Client: The target is a YgiT-type zinc finger domain protein from Oscillospiraceae: MGCFFCKGTLKNSFTNHVVNLQNCIIIIKNVPCEECTQCGETFYSDDVAEQLEEIVNKFKKMVRDVAIFDYANMVA
The starting nanobody, numbered sequentially, is: QVQLQESGGGLVQAGGSLRLSCAASGSTFGLGITGWYRQAPGKQRELLASISSRGYTNYADSVKDRFTISRDNAKNTVYLQINSLKPEDTAVYYCNSYDPRLGPGRKDYWGQGTQVTVSS

Computed backbone of the complex, before any changes:
């Protein structure tokens, strides 16, 4: 199971997911991902990608400037 | 959302060169994995080159000796240098960018294309 872009080896990692919206920035820290050791691209599982979308949709109308969340706290 | 604009196409004599540009606007995140494609009339769109967000490059065998993809993250732009052009390189050239992290449901962004015409 390798990187679909460059066929390099994937490792488990964490990344910060930053979403810039018209009136705010939402940062979700410590998101689990796979990282390609050759090209550096990161990949979310389908479950993680769906959860990130839900978190952003829930809070996009509530945040005016910047909000920072920890992924694990949002998905407990 | 991300908007892509290709430029740099035009009419050129065989053996000449062009530098195509793909610039992104409407987002502060910049370009993700970005690829250059071309489509000649009556043919399927073909991938020529791609570049990762960290600069790792892939090339189709048909162009790897003549084309070079590069990126300038400060300008949020990806380039395709196309050298030693031949009449068979005549096509509309498109850029595509996407965030690979989002899996199969990801949104791909395409530009409108720039025409490259190579005369003999």
């Amino acid at each position: 199971m390798g990187c679909f872009f460059c066929k390099g080896t994937l490792k488990n990692s964490f990344t910060n997911h930053v979403v810039n919206l018209q009136n705010c920035i939402i940062i979700i820290k410590n998101v689990p991902c796979e990282e390609c050791t050759q090209c550096g691209e990161t990949f979310y599982s389908d479950d993680v990608a769906e959860q990130l979308e839900e978190i952003v949709n829930k809070f996009k109308k509530m945040v005016r400037d910047v909000a920072i969340f920890d992924y694990a706290n949002m998905v407990a | 959302q991300v908007q892509l604009q290709e430029s740099g196409g035009g009419l050129v004599q065989a053996g000449g060169s062009l530098r195509l540009s793909c610039a992104a606007s409407g987002s502060t995140f910049g370009l993700g994995i970005t690829g250059w494609y071309r489509q000649a009339p009556g043919k399927q769109r073909e991938l020529l080159a791609s570049i990762s967000s960290r600069g790792y490059t892939n090339y189709a065998d048909s162009v790897k000796d003549r084309f070079t993809i590069s990126r300038d993250n400060a300008k949020n732009t990806v380039y395709l240098q196309i050298n030693s052009l031949k009449p068979e390189d005549t096509a509309v050239y498109y850029c595509n960018s996407y965030d690979p992290r989002l899996g199969p449901g990801r949104k791909d962004y395409w530009g409108q294309g720039t025409q490259v015409t190579v005369s003999s």

Consultant: All structures and changes in binding here are predicted, not measured.

Client: Would you expect F29M+S50W to loosen the binder's hold? Phe29 in CDR1 rests on target Val18 and Asn20, and Ser50 in CDR2 on target Phe5.

Consultant: Yes, the predicted hold loosens, so the start remains our reference. No reliable pose emerges, but tryptophan may crowd a space that suits serine.

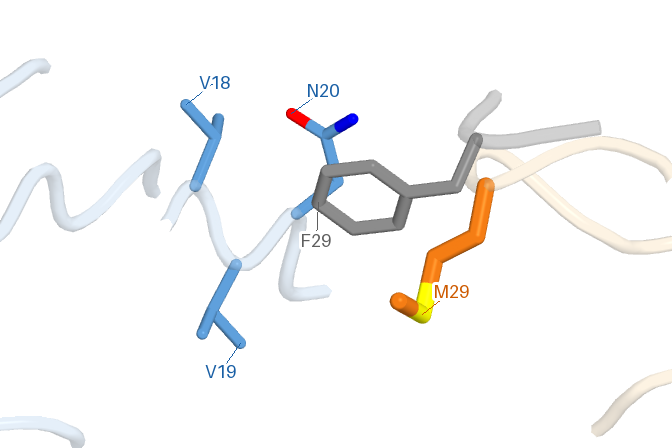
F29M overlaid on the earlier pose near target Val18, Val19 and Asn20, with old side chains gray, new ones orange and target residues blue. The close-ups each come from a single predicted structure, whose polar contacts are dashed; a bond that most other predictions lack is treated as absent in the text.

Client: My colleague thinks I33V+Y56F is predicted to bind more poorly. Is that true? Ile33 in CDR1 meets target Phe5 and Glu41; Tyr56 in CDR2 lies against target Phe5, Cys6, Gln38 and Cys39, hydrogen-bonding to Gln38.

Consultant: The predictions side with your colleague. Placement is uncertain, but losing a methyl and a hydroxyl could cost both packing and that bond.

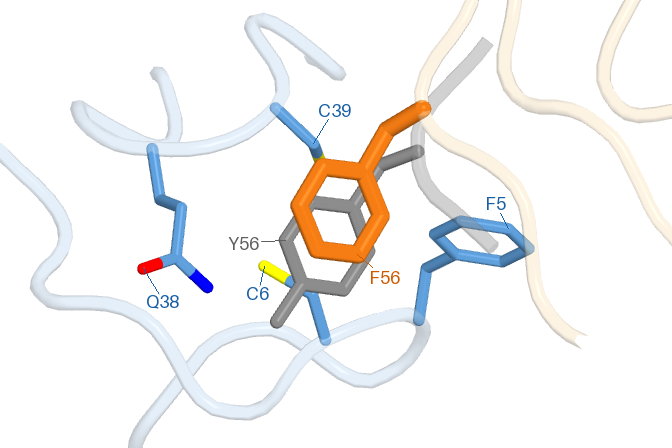
Y56F beside target Phe5, Cys6, Gln38 and Cys39.

Client: Should I expect R54G+N58F to boost binding? In CDR2, Arg54 touches target Gly40, while Asn58 contacts target Phe5 and hydrogen-bonds to its backbone.

Consultant: No, expect a decline. The model cannot settle on a pose; glycine offers no side chain for packing, and phenylalanine's ring cannot replace that bond.

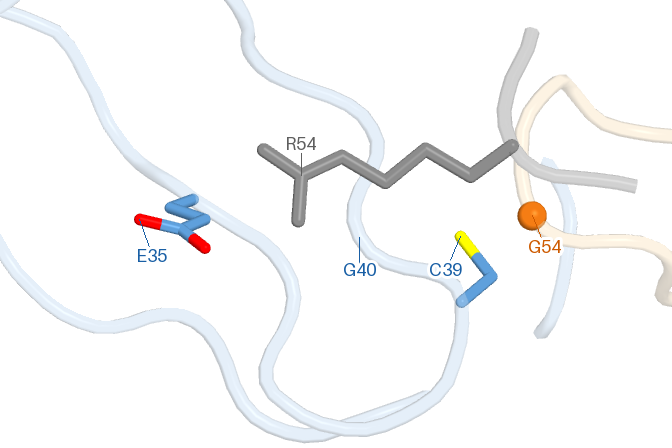
R54G near target Glu35, Cys39 and Gly40.

Client: Is the target predicted to be bound less tightly after R54P+P100E? Arg54 meets target Gly40, and Pro100 in CDR3 nestles against target Phe4, Glu41 and Phe43.

Consultant: Yes, less tightly by prediction, with no dependable geometry. Proline may strain CDR2, or the new glutamate may repel target Glu41.

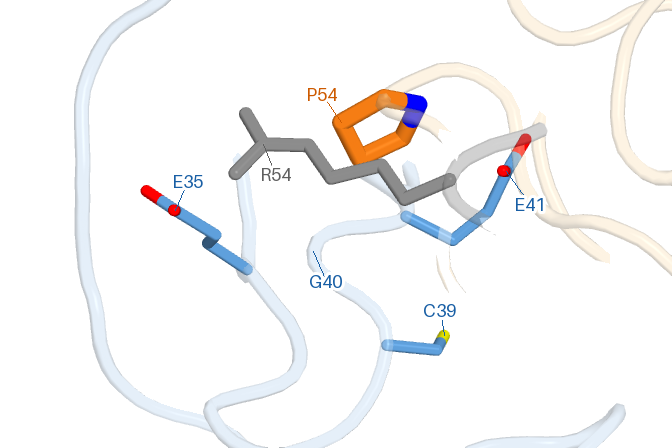
R54P near target Glu35, Cys39, Gly40 and Glu41.

Client: Is predicted binding preserved, improved or reduced following I33D+Y98S? Ile33 touches target Phe5 and Glu41, and Tyr98 in CDR3 leans on target Phe4.

Consultant: Predicted binding is reduced, and the pose is unresolved. Aspartate plausibly sits badly between an aromatic ring and another acid, though its effect is not isolated.

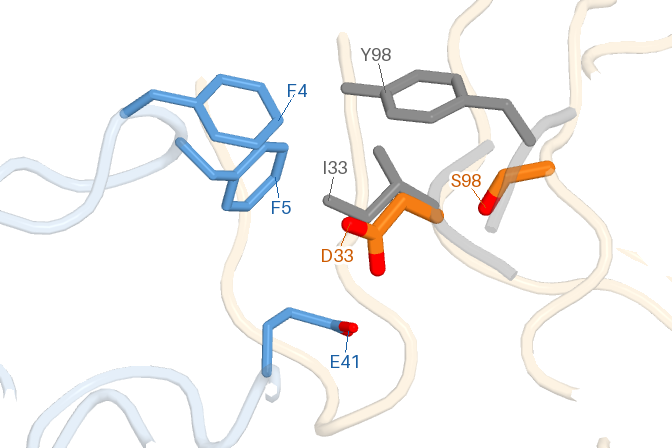
I33D+Y98S overlaid on the earlier pose by target Phe4, Phe5 and Glu41.

Client: Would you expect I33T+S52K to loosen the hold? Like Ile33, Ser52 in CDR2 contacts target Phe5 and Glu41; it also hydrogen-bonds to the backbone of target Cys39.

Consultant: Yes, it loosens in the model, which finds no convincing arrangement. Threonine offers less nonpolar surface, and lysine may be too long for serine's niche.

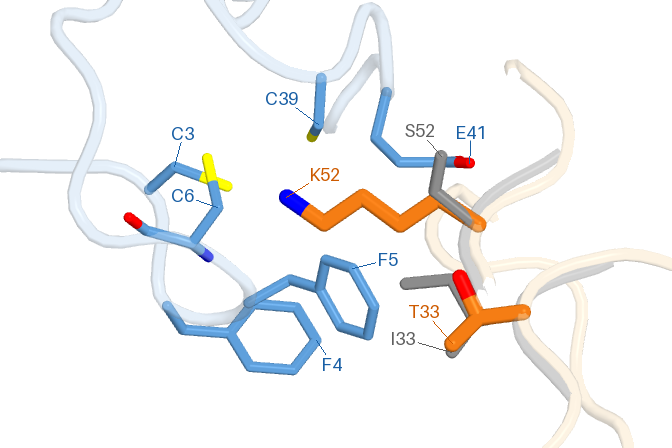
I33T+S52K overlaid on the earlier pose amid target Cys3, Phe4, Phe5, Cys6, Cys39 and Glu41.

Client: Is S53D+R54E predicted to bind more poorly, as my colleague suspects? Ser53 hydrogen-bonds to target Glu41 through both backbone and side chain, and Arg54 touches target Gly40.

Consultant: Yes, weaker binding is predicted. Without a trustworthy pose, I can only infer that two added acids repel target Glu41.

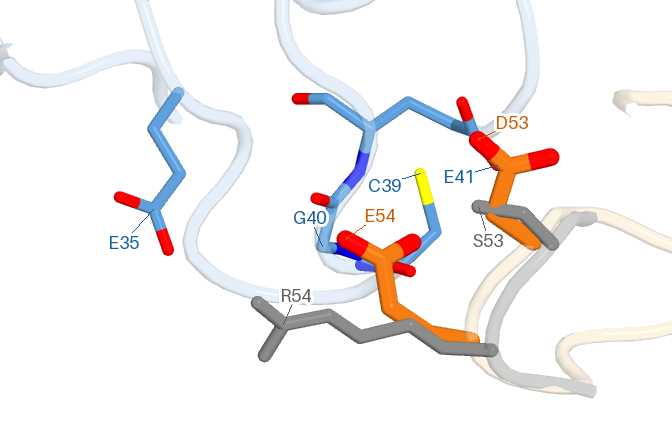
S53D+R54E overlaid on the earlier pose near target Glu35, Cys39, Gly40 and Glu41.

Client: Should I expect a boost from I33F+I51L? Ile33 sits against target Phe5 and Glu41, while Ile51 in CDR2 only grazes target Phe5.

Consultant: No, a decline is likely, and docking is uncertain. Both swaps stay hydrophobic, so shape may matter too.

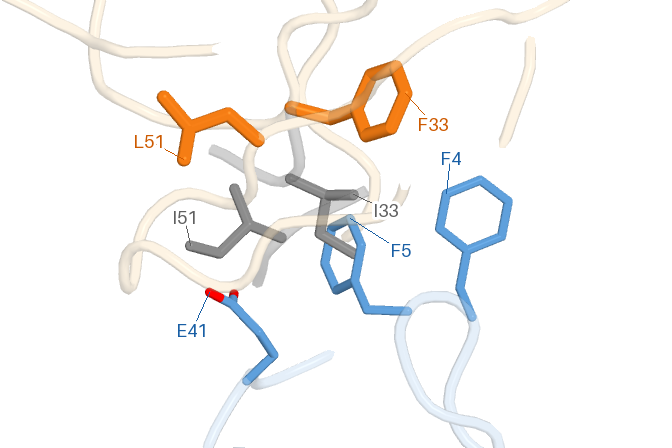
I33F+I51L beside target Phe4, Phe5 and Glu41.

Client: Will modelled binding be less tight after T28N+P104R? Thr28 in CDR1 touches and hydrogen-bonds to target Asn20; Pro104 in CDR3 just brushes target Asp46.

Consultant: No, it is predicted to be about as tight, so the reference stays. Arg104 gains a salt bridge to target Glu34 and a backbone hydrogen bond to target Asp46, and Arg54 bonds to target Gly40's backbone. However, Asn28 trades the Asn20 bond for packing on target Leu21, and Phe29 and Ser52 lose contacts. Gains and losses seem to cancel.

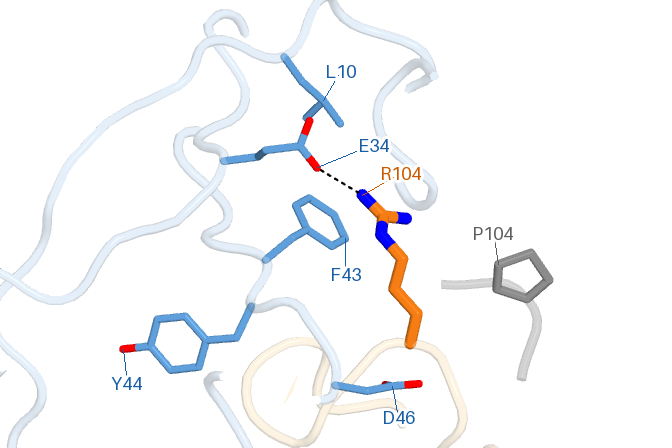
P104R, with the old binder overlaid on the new pose, near target Leu10, Glu34, Phe43, Tyr44 and Asp46.

Client: Does F29L+I33N preserve, improve or reduce predicted binding? Phe29 rests on target Val18 and Asn20, and Ile33 on target Phe5 and Glu41.

Consultant: It reduces computed binding, leaving no credible pose. Losing an aromatic ring and making position 33 polar could both weaken CDR1's packing.

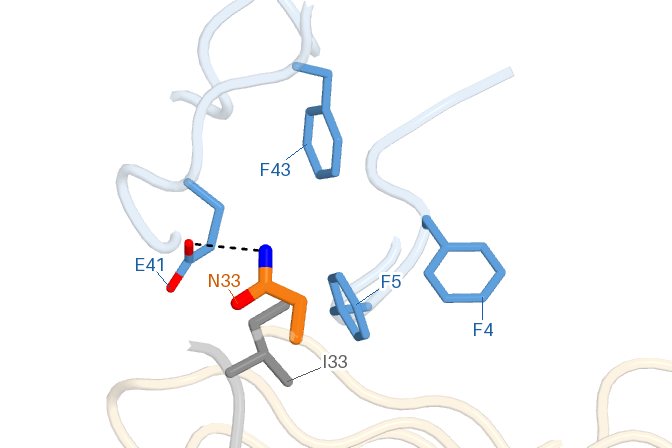
I33N beside target Phe4, Phe5, Glu41 and Phe43.

Client: Would you expect R54M+R101K to loosen the hold? Arg54 touches target Gly40. Arg101 in CDR3 lies along target Thr42 and Tyr44, bonding to Tyr44 through backbone and side chain.

Consultant: No, it tightens the predicted hold, and this candidate becomes the reference. The binder shifts: Met54 still touches target Gly40, Lys101 moves to target Ala49, and Thr28 reaches target His17, Glu53 and Val56. Phe29, Ser50 and Ser52 give up some contacts. The new seating may explain the gain, but neither swap can be credited alone.

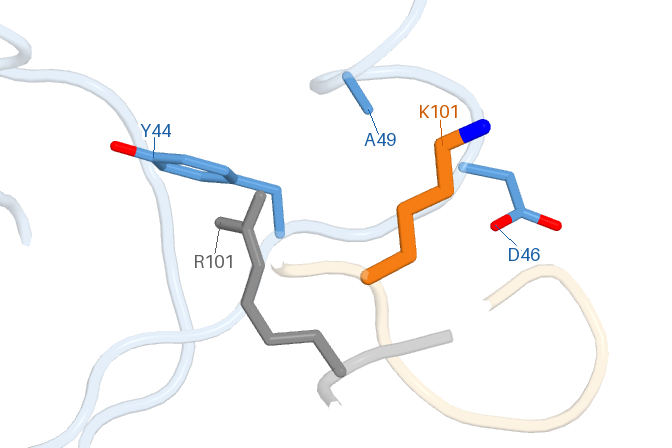
R101K, with the old binder overlaid on the new pose, near target Tyr44, Asp46 and Ala49.

Client: My colleague thinks Y56F+R106G is predicted to bind more poorly than this new reference. Is that so? Tyr56 now contacts target Phe5 and Cys39, and Arg106 in CDR3 contacts target Phe4.

Consultant: Yes, far more poorly by prediction, with no settled pose. Glycine removes the side chain against target Phe4 and may slacken CDR3. Tyr56 no longer bonds to target Gln38, so its contacts do not show why the hydroxyl would matter.

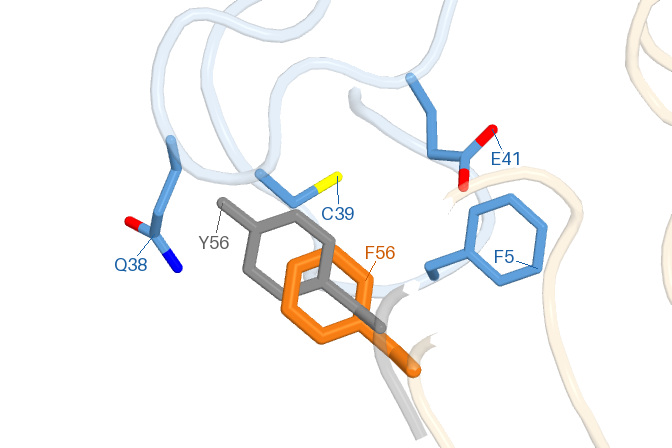
Y56F beside target Phe5, Gln38, Cys39 and Glu41.

Client: Should I expect I33T+L102T to boost binding? Ile33 now meets target Phe4, Phe5, Glu41 and Phe43. Leu102 in CDR3 meets target Glu34, Phe43 and Tyr44, pairing backbones with Tyr44.

Consultant: No, expect a steep decline. The arrangement is unclear, but two smaller, more polar side chains probably cover this aromatic surface poorly.

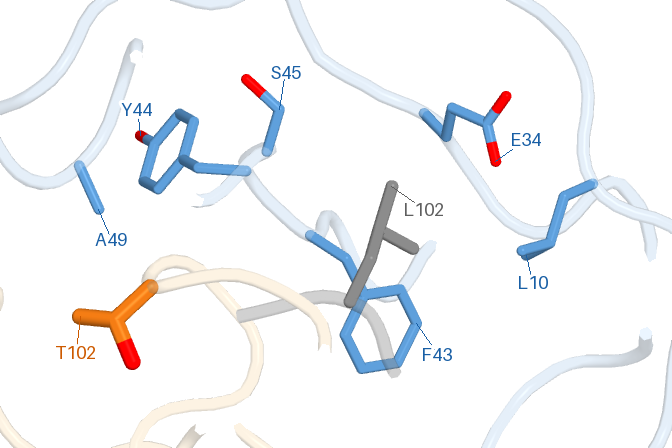
L102T overlaid on the earlier pose among target Leu10, Glu34, Phe43, Tyr44, Ser45 and Ala49.

Client: Is the target expected to be held less tightly after T28V+Y98W? Thr28's backbone bonds to target His17, and it nestles against target Leu52, Glu53 and Val56. Tyr98 touches target Phe4.

Consultant: Yes, much less tightly in the model, with no reliable placement. Valine resembles threonine in shape and could keep the backbone bond, so tryptophan's bulk is a suspect, though the contacts cannot decide it.

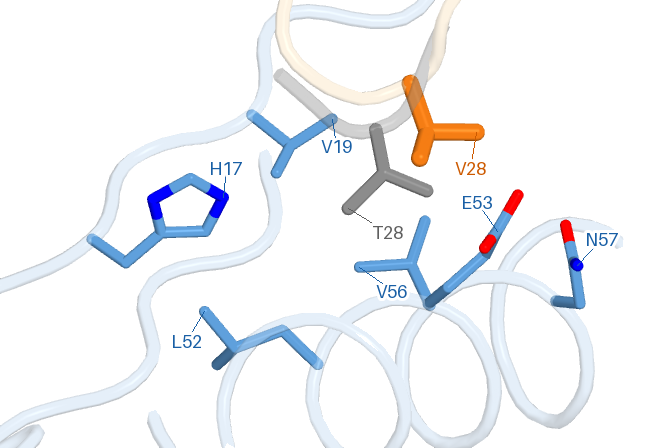
T28V near target His17, Val19, Leu52, Glu53, Val56 and Asn57.

Client: Is computed binding preserved, improved or reduced following N58M+K101F? Asn58 now only skims target Phe5, and Lys101 rests on target Ala49.

Consultant: Predicted binding is greatly reduced, and the pose is indeterminate. Phenylalanine removes a positive charge near an acidic stretch of the target, which may contribute.

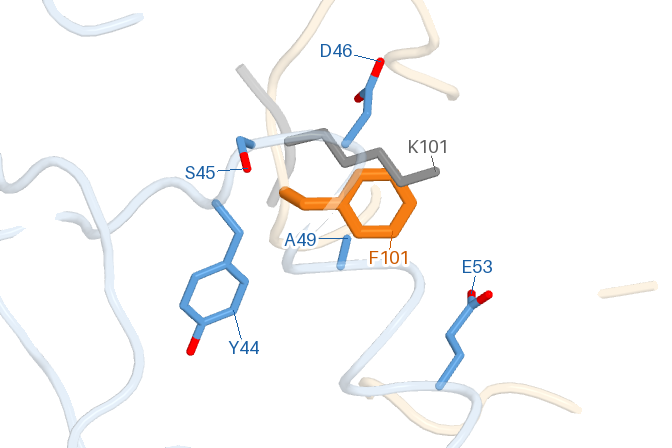
K101F near target Tyr44, Ser45, Asp46, Ala49 and Glu53.

Client: Would you expect Y98E+G105D to loosen the hold? In CDR3, Tyr98 leans on target Phe4, and Gly105 makes slight contact with target Asp46.

Consultant: No, the predicted hold tightens greatly, making this candidate the reference. Glu98 scarcely reaches target Phe4, while Asp105 lies against target Asp46. The backbones of Asp105 and Gly103 both hydrogen-bond to Asp46, and Lys101 gains a salt bridge to target Glu53. A better seated CDR3 may outweigh the repulsion between the neighbouring aspartates, but the swaps' separate effects are unknown.

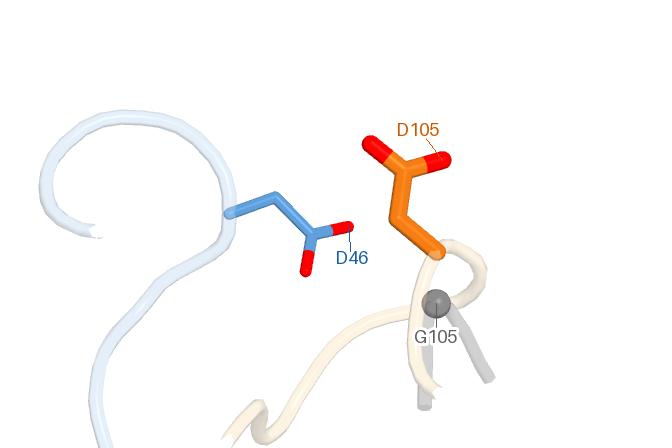
G105D beside target Asp46.

Client: Which design is best overall?

Consultant: The one carrying R54M+Y98E+R101K+G105D, with a confidently modelled interface and far better predicted binding than the start: QVQLQESGGGLVQAGGSLRLSCAASGSTFGLGITGWYRQAPGKQRELLASISSMGYTNYADSVKDRFTISRDNAKNTVYLQINSLKPEDTAVYYCNSEDPKLGPDRKDYWGQGTQVTVSS

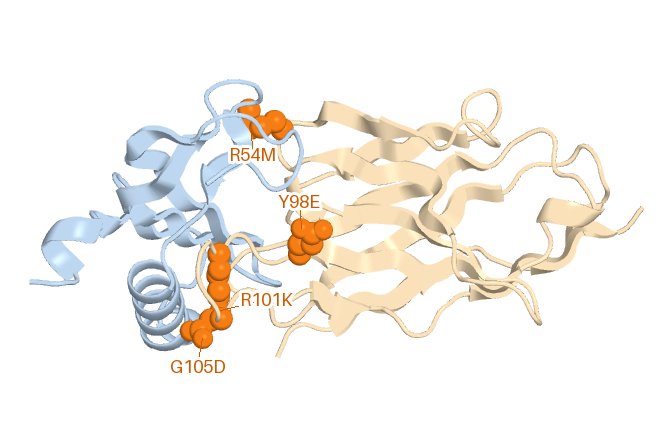
The final complex, with target pale blue, binder pale orange and side chains that differ from the start as orange spheres.

Client: What does this target want from a binder?

Consultant: The predictions favor nonpolar cover for target Phe4, Phe5, Phe43 and Tyr44, supplied by binder Ile33, Tyr56, Pro100, Leu102 and the long side chain of Arg106. They favor small polar residues at binder 52 and 53, with Ser53 bonding to target Glu41. Binder Thr28 and aromatic Phe29 fit between target His17 and the helix bearing Glu53.

In CDR3, they favor backbone bonds from positions 100 and 102 to target Tyr44 and from 103 and 105 to target Asp46, plus lysine at 101 to pair with target Glu53. Methionine at 54, glutamate at 98 and aspartate at 105 suit this arrangement.

They argue against replacing binder Ile33, placing acids near target Glu41, shrinking Leu102 or Arg106, and adding large rings at binder 50, 58, 98 or 101. Every candidate pairs two swaps, so these preferences remain inferences.